# Side-chain choices for a minibinder against a DUF1499 protein

The starting design is a 75-residue minibinder that sets two helices against a surface made mostly of loops on its target, a DUF1499 domain-containing protein from Bacillaceae.

Target sequence: MNRIHACKKNSKNCVSTFNQEKPLHIHPASYSSTEGEAMSIMKELLLSMDRVSIEEEDTVYIRCIFQTKWLRFKDDVEIWFDAENKKVHIKSSSRMGYSDFGVNRKRAERILQSFKEKEKQHV

Starting design: MEKEYTAEELFEIMYKRTKIVMKLIKEELKRILTSSEISEEERKRKLEEVKENMKEDYQVFDGVMKKIRDLRKKQ

Predicted structure:
């Protein structure tokens, strides 16, 4: 069940793979594993990253928070596995600030790329 | 957790958090530079981590300050 929504129009600190206009759009990744395996791979990946906490998870959905070291600003990341189309969807957004200087896009792209690499090592 | 902040709320958040950041960084640097329990390779790695963390926090700081400025212009 999809729980990811588009970024607010003209946001300077949000990107999404789902139903999003450019320039805030990022392409989802394809996956071939079962949803259980894909979720396990993604959780392992996220927990290996610095200052990440998983706040919510479901069968095919994860929401987590990334936090900066000293100023403790929080970014929200949501991930959804669309089993019908075998696509991994992600939304990455900051809770405050005017511009993220590309941090959310860079993070989202890194997560999707790292997921694909880890998936190749399984199954 | 979407919340729209006023300029004053953002300023208060930034003021409170920046007051302690220098102390926290200083304490971490002291631990890294004076530890006798780590190798020089590990010390260099830890110092690089501090550098990257400072860069990340500066980017956030700069973005928030720009937002405060923009909000005040709209008034």
């Amino acid at each position: 069940m999809n729980r990811i929504h588009a970024c607010k129009k003209n946001s300077k600190n949000c990107v999404s793979t789902f139903n999003q206009e450019k320039p805030l759009h990022i392409h989802p990744a394809s996956y071939s594993s079962t949803e259980g395996e894909a979720m396990s791979i993604m959780k392992e990946l996220l927990l290996s990253m610095d200052r990440v906490s998983i706040e919510e998870e479901d069968t095919v959905y994860i929401r987590c928070i990334f936090q900066t070291k000293w100023l403790r600003f929080k970014d929200d990341v949501e991930i959804w596995f669309d089993a019908e189309n075998k696509k991994v969807h992600i939304k990455s957004s900051s809770r405050m600030g005017y511009s993220d200087f590309g941090v959310n896009r860079k993070r989202a792209e890194r997560i999707l790329q790292s997921f694909k690499e880890k998936e190749k090592q399984h199954v | 957790m979407e919340k729209e902040y006023t300029a004053e709320e953002l300023f208060e958040i930034m003021y409170k958090r920046t007051k302690i950041v220098m102390k926290l960084i200083k304490e971490e640097l002291k631990r890294i530079l004076t530890s006798s329990e780590i190798s020089e390779e590990e010390r260099k790695r830890k110092l690089e981590e501090v550098k990257e963390n400072m860069k990340e926090d500066y980017q956030v700081f700069d973005g928030v300050m720009k937002k405060i400025r923009d909000l005040r212009k709209k008034q």

Both helices gather around the target's loop residues W70 and L71 and the neighboring strand residue F73. The second helix also reaches the target's Y98 and F101, while the binder's N-terminal end lies by the target's K8 and M96. All structures and outcomes here come from computational prediction, not from experiment.

## Trial 1: V21->A

Q: The binder's V21, in the first helix, rests against the target's W70 and L71. What does trimming it to alanine do?

A: The calculation favors the mutation, and this becomes the best design so far. A21 still meets W70, and its smaller size may let the bulky ring settle more comfortably between the helices.

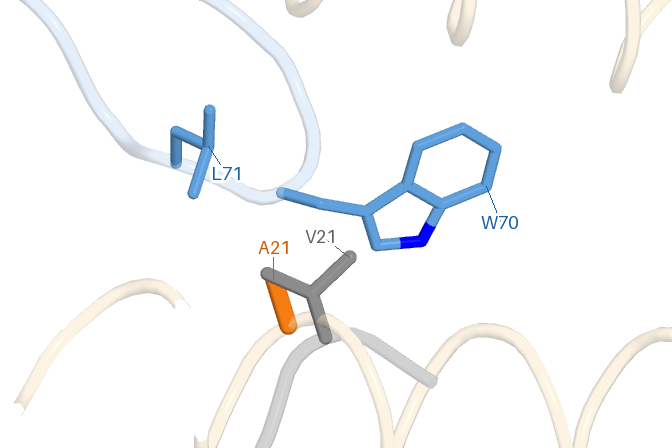
V21->A beside target W70 and L71, with the old side chain gray, the new one orange and target residues blue. The close-ups each come from a single predicted structure, whose polar contacts are dashed; the text counts only contacts that most of the models share.

## Trial 2: M14->L/K67->A

Q: Binder M14 touches the target's F73, and binder K67 lies along the target's G97 and Y98. How do leucine and alanine compare?

A: They come out about level and are not kept. L14 still contacts F73 and A67 still contacts Y98, which may be enough, although binder V60 and V64 lose touch with Y98.

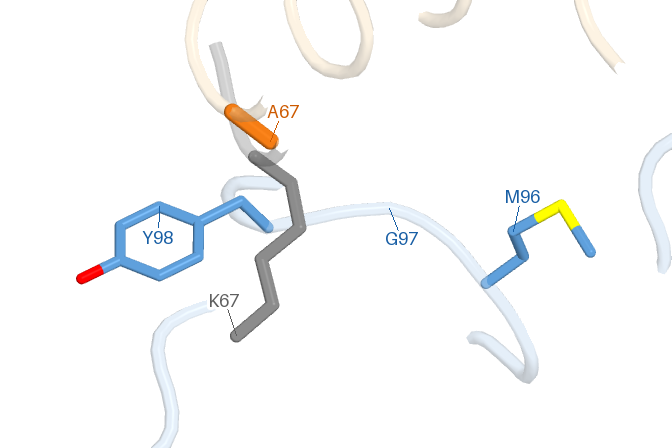
K67->A with target M96, G97 and Y98.

## Trial 3: A21->I/N53->Q

Q: Binder A21 sits against the target's W70. Binder N53, in the second helix, hydrogen-bonds to the target's R51 and touches its K69 and W70. What if both grow?

A: The pair is strongly disfavored by the calculation, which finds no reliable placement for the binder. Crowding around W70 is a plausible cause, but neither mutation can be singled out.

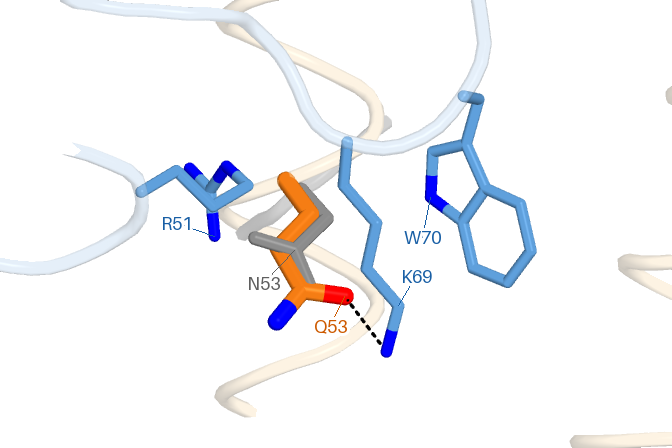
N53->Q with target R51, K69 and W70.

## Trial 4: D57->E/G63->I

Q: In the second helix, binder D57 hydrogen-bonds to the target's T68 and to the backbone of its W70 and L71. Binder G63 only grazes the target's Y98, S99 and F101. How do larger residues fare?

A: The calculation disfavors them. E57 keeps those hydrogen bonds and adds the target's K69 backbone, while I63 meets the target's D100 and F101 and binder D62 loses F101. The added bulk may fit awkwardly, though the contacts alone do not explain the decline.

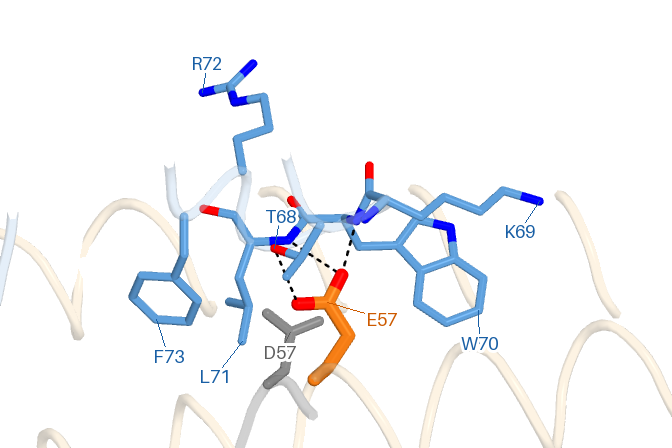
D57->E with the target stretch from T68 to F73.

## Trial 5: E2->Q

Q: E2, in the binder's N-terminal loop, forms a salt bridge with the target's K8. Does removing its charge matter?

A: The calculation is essentially indifferent, so E2 stays. Q2 hydrogen-bonds to the target's N13 instead, and the original salt bridge seems to contribute little.

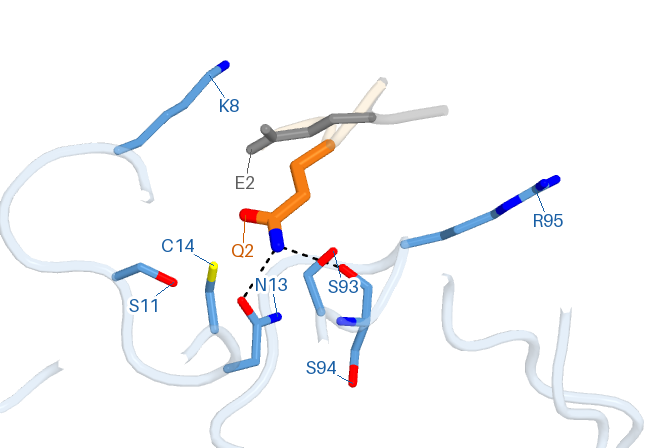
E2->Q with nearby target residues, including K8, N13 and R95.

## Trial 6: V50->A/D57->N

Q: Binder V50, in the second helix, touches the target's W70, and binder D57 bonds to that loop's backbone. What follows from a smaller residue at 50 and a neutral amide at 57?

A: This variant is heavily disfavored, and no dependable complex emerges. Asparagine replaces an acceptor oxygen with a donor group, which may suit backbone NH groups poorly, although the effect of V50->A is not separated out.

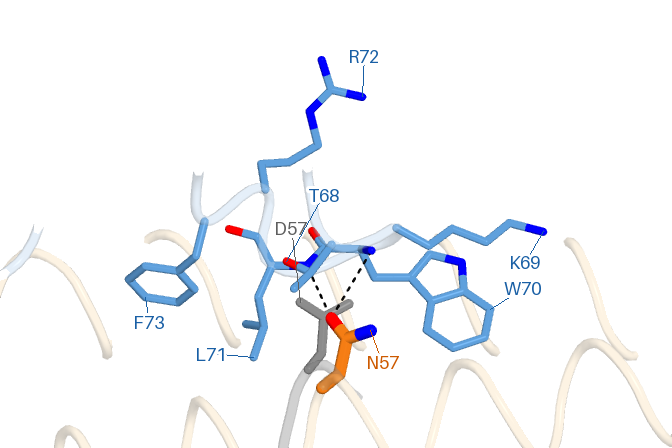
D57->N with target residues T68 through F73.

## Trial 7: M1->G

Q: The binder's first residue, M1, brushes the target's D76 and R95. What happens without its side chain?

A: Little changes, and the mutation is not carried forward. G1 makes no lasting contact with the target, but there was probably little to lose at this tip.

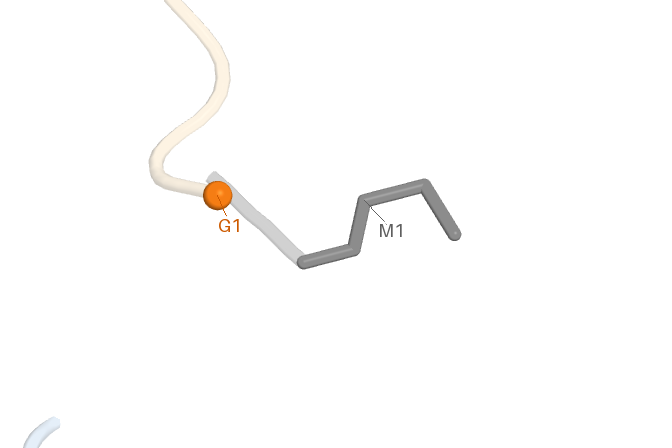
M1->G, with the old binder laid onto the new pose and no target residue near enough to draw.

## Trial 8: V50->D

Q: Binder V50 offers a nonpolar surface to the target's W70. How does a charged aspartate do there?

A: It is neither favored nor disfavored, so valine remains. The aspartate still touches W70 and forms a salt bridge with the target's K69. That gain may be offset by losses elsewhere, such as binder N53's contact with W70.

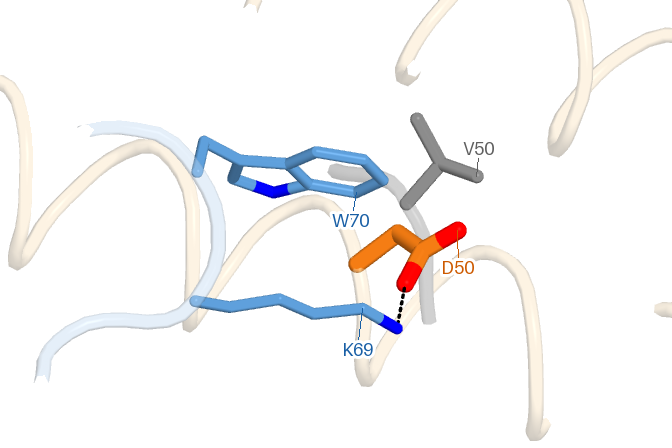
V50->D with target K69 and W70.

## Trial 9: E28->R/V64->L

Q: Binder E28, in the first helix, pairs with the target's K69. Binder V64, in the second, nestles against the target's F73 and Y98. What comes of reversing the charge and enlarging the valine?

A: The calculation disfavors this by a wide margin and cannot place the binder with confidence. Arginine may repel K69, leucine may crowd the aromatic rings, or both.

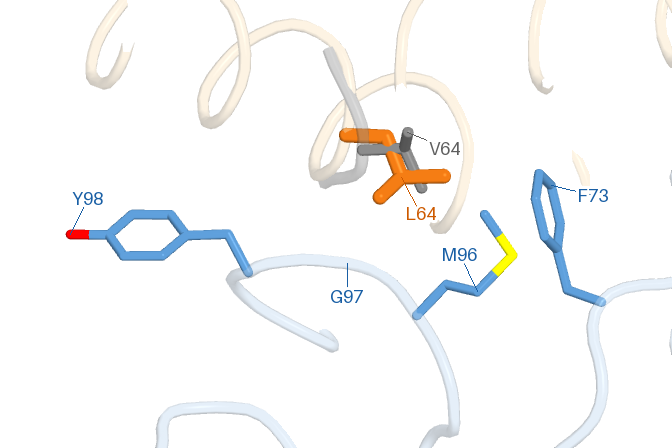
V64->L with target F73, M96, G97 and Y98.

## Trial 10: I25->L/D57->V

Q: Binder I25 flanks the target's W70 from the first helix, while binder D57 hydrogen-bonds to the same loop. How do leucine and valine fare?

A: They are strongly disfavored, leaving no trustworthy pose. Valine's side chain cannot make aspartate's hydrogen bonds, which is a likely cause, though I25->L may contribute.

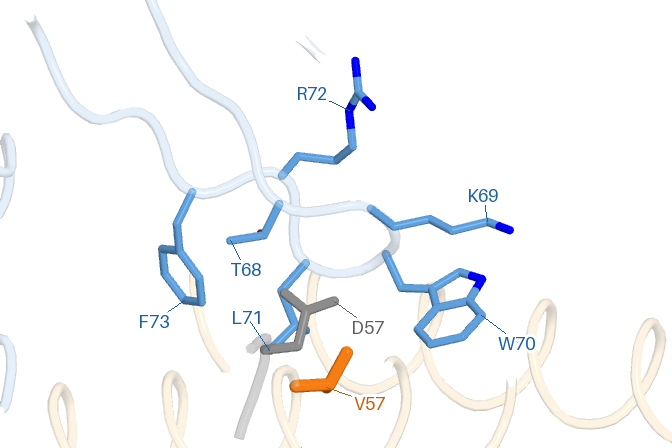
D57->V, with the variant laid onto the earlier design's pose beside target T68 through F73.

## Trial 11: L24->A

Q: Binder L24 is another first-helix neighbor of the target's W70. What does shortening it do?

A: The result is about even, and L24 is retained. A24 hardly reaches W70, suggesting that this part of the ring's surroundings is dispensable.

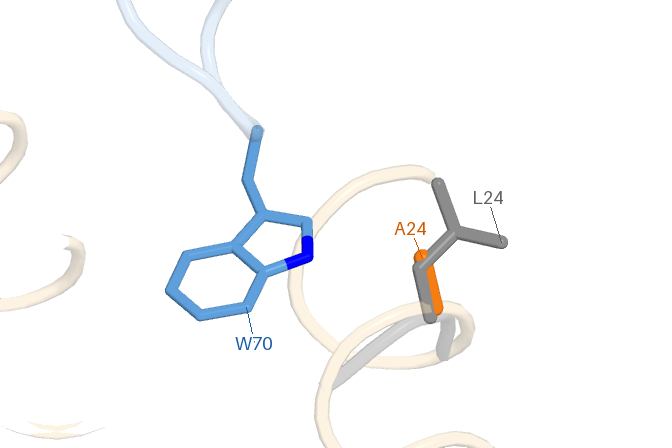
L24->A with target W70.

## Trial 12: R17->K/V50->S

Q: Binder R17, in the first helix, lies against the target's L71 and hydrogen-bonds to the backbone of its L71 and R72. Binder V50 touches the target's W70. What do lysine and serine change?

A: The calculation has no clear preference, and neither is adopted. K17 preserves the backbone bonds and also touches the target's F73, so it appears to stand in for arginine. S50 only skims W70.

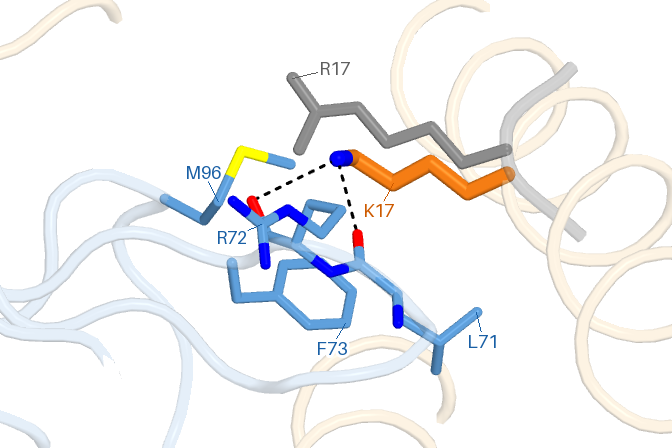
R17->K with target L71, R72, F73 and M96.

## Trial 13: R17->A/V50->I

Q: What if binder R17, with its bonds to the target backbone, becomes alanine while binder V50, beside the target's W70, becomes isoleucine?

A: The outcome is roughly a tie, so the best design so far still carries only V21->A. A17 loses the hydrogen bonds and I50 keeps contact with W70. Binder M14 and V60 now touch the target's L71, perhaps compensating.

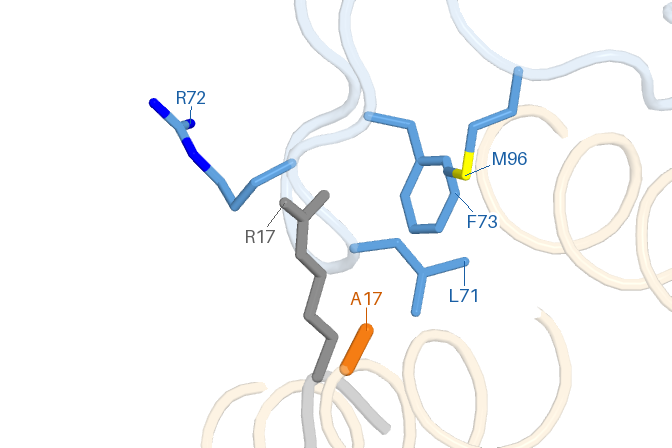
R17->A with target L71, R72, F73 and M96.

## Trial 14: E2->D

Q: Binder E2 pairs with the target's K8. How does a shorter acid compare?

A: It makes no appreciable difference and is set aside. D2 scarcely reaches K8, again suggesting that this salt bridge matters little.

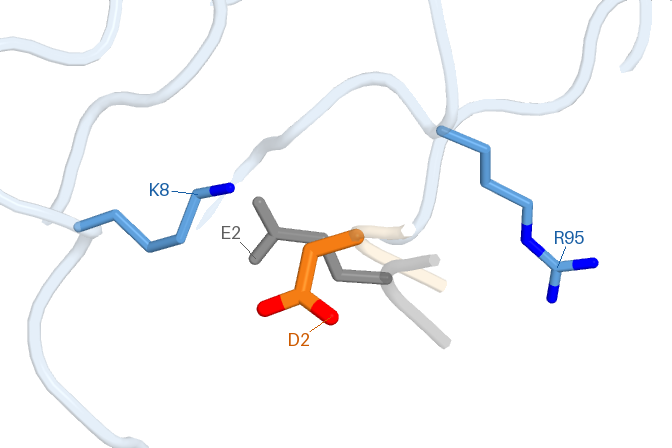
E2->D with target K8 and R95.

## Trial 15: E49->K/D62->L

Q: In the second helix, binder E49 has no stable target contact, and binder D62 lies against the target's F101. What happens when lysine and leucine replace these acids?

A: The pair is strongly favored by the calculation and joins V21->A in the best design so far. K49 forms a salt bridge with the target's D50, L62 only grazes F101, and binder R17 gains contact with the target's F73. Turning a possible repulsion into an attraction may explain the gain, as may removing a charge beside F101. Neither mutation is tested alone.

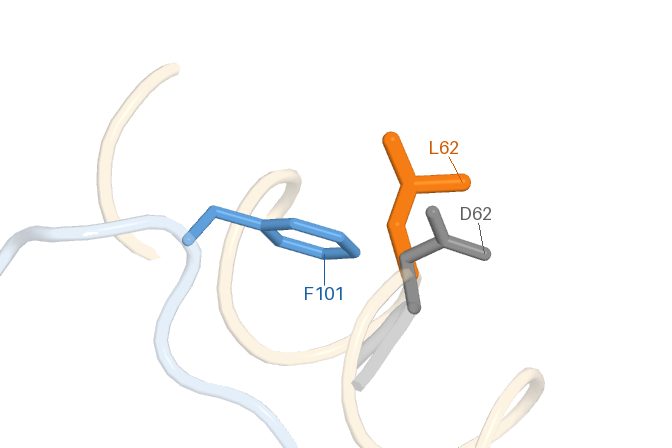
D62->L with target F101.

## Trial 16: R17->N/D57->E

Q: Binder R17 now touches the target's L71 and F73 and bonds to the L71 backbone. Binder D57 still bonds to the target's T68, W70 and L71. How do asparagine and glutamate do?

A: The calculation disfavors them sharply. N17 keeps L71, but both it and binder V64 lose F73. E57 retains its bonds and adds the target's K69 backbone. Since position 17 tolerates other changes, the longer acid is the likelier cause, perhaps by shifting the helix.

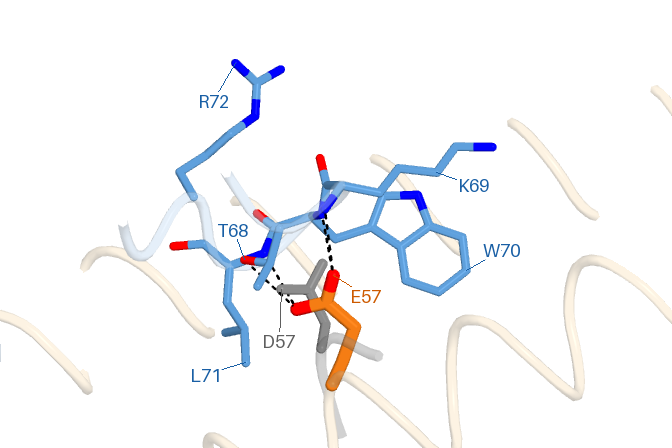
D57->E with target residues T68 through R72.

## Trial 17: D57->N/Q59->H

Q: Binder D57 bonds to the target's T68 and the adjoining loop backbone, and binder Q59 leans on the target's F101. What do asparagine and histidine bring?

A: This variant is also strongly disfavored and is dropped. N57 keeps the backbone bonds but loses T68, H59 still meets F101, and binder E4 loses its salt bridge with the target's K8. Together with trial 6, this points to the loss of aspartate without isolating it.

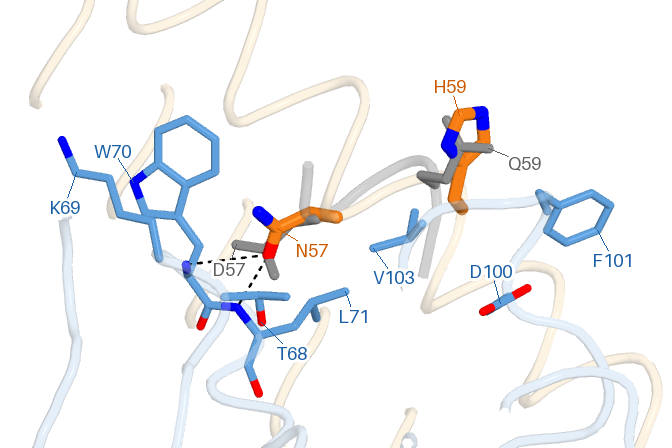
D57->N/Q59->H with target residues including T68, W70, L71 and F101.

## The resulting design: V21->A/E49->K/D62->L

The best design overall comes from trial 15. The calculation favors it far above the start and predicts its interface with confidence.

Final sequence: MEKEYTAEELFEIMYKRTKIAMKLIKEELKRILTSSEISEEERKRKLEKVKENMKEDYQVFLGVMKKIRDLRKKQ

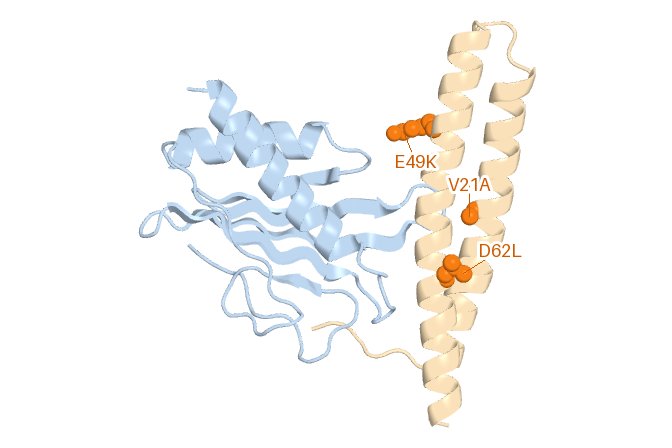
The whole final complex, with the target pale blue, the binder pale orange and side chains that differ from the start as orange spheres.

## What this target wants from a binder

The predictions favor a largely nonpolar cradle for the target's W70, built from binder positions 21, 24, 25, 50 and 54, with alanine preferred over valine at 21. Beside it, they favor aspartate at binder position 57, hydrogen-bonding to the target's T68 and the backbone of its W70 and L71. Every variant with glutamate, asparagine or valine there is disfavored, though each carries a second mutation.

Around this core, the favored design matches charges: binder E28, K49 and E56 face the target's K69, D50 and R51, respectively. Lysine at 49 is favored in combination with leucine at 62. Nonpolar binder residues M14, V60 and V64 cover the target's F73, and the valines also reach its Y98.

Binder positions 1, 2, 14, 17, 24, 50 and 67 each accept at least one substitution with little predicted effect. Beyond keeping D57, the predictions argue against enlarging binder positions 21 and 53 together, and against pairing a positive charge at 28 with a bulkier residue at 64.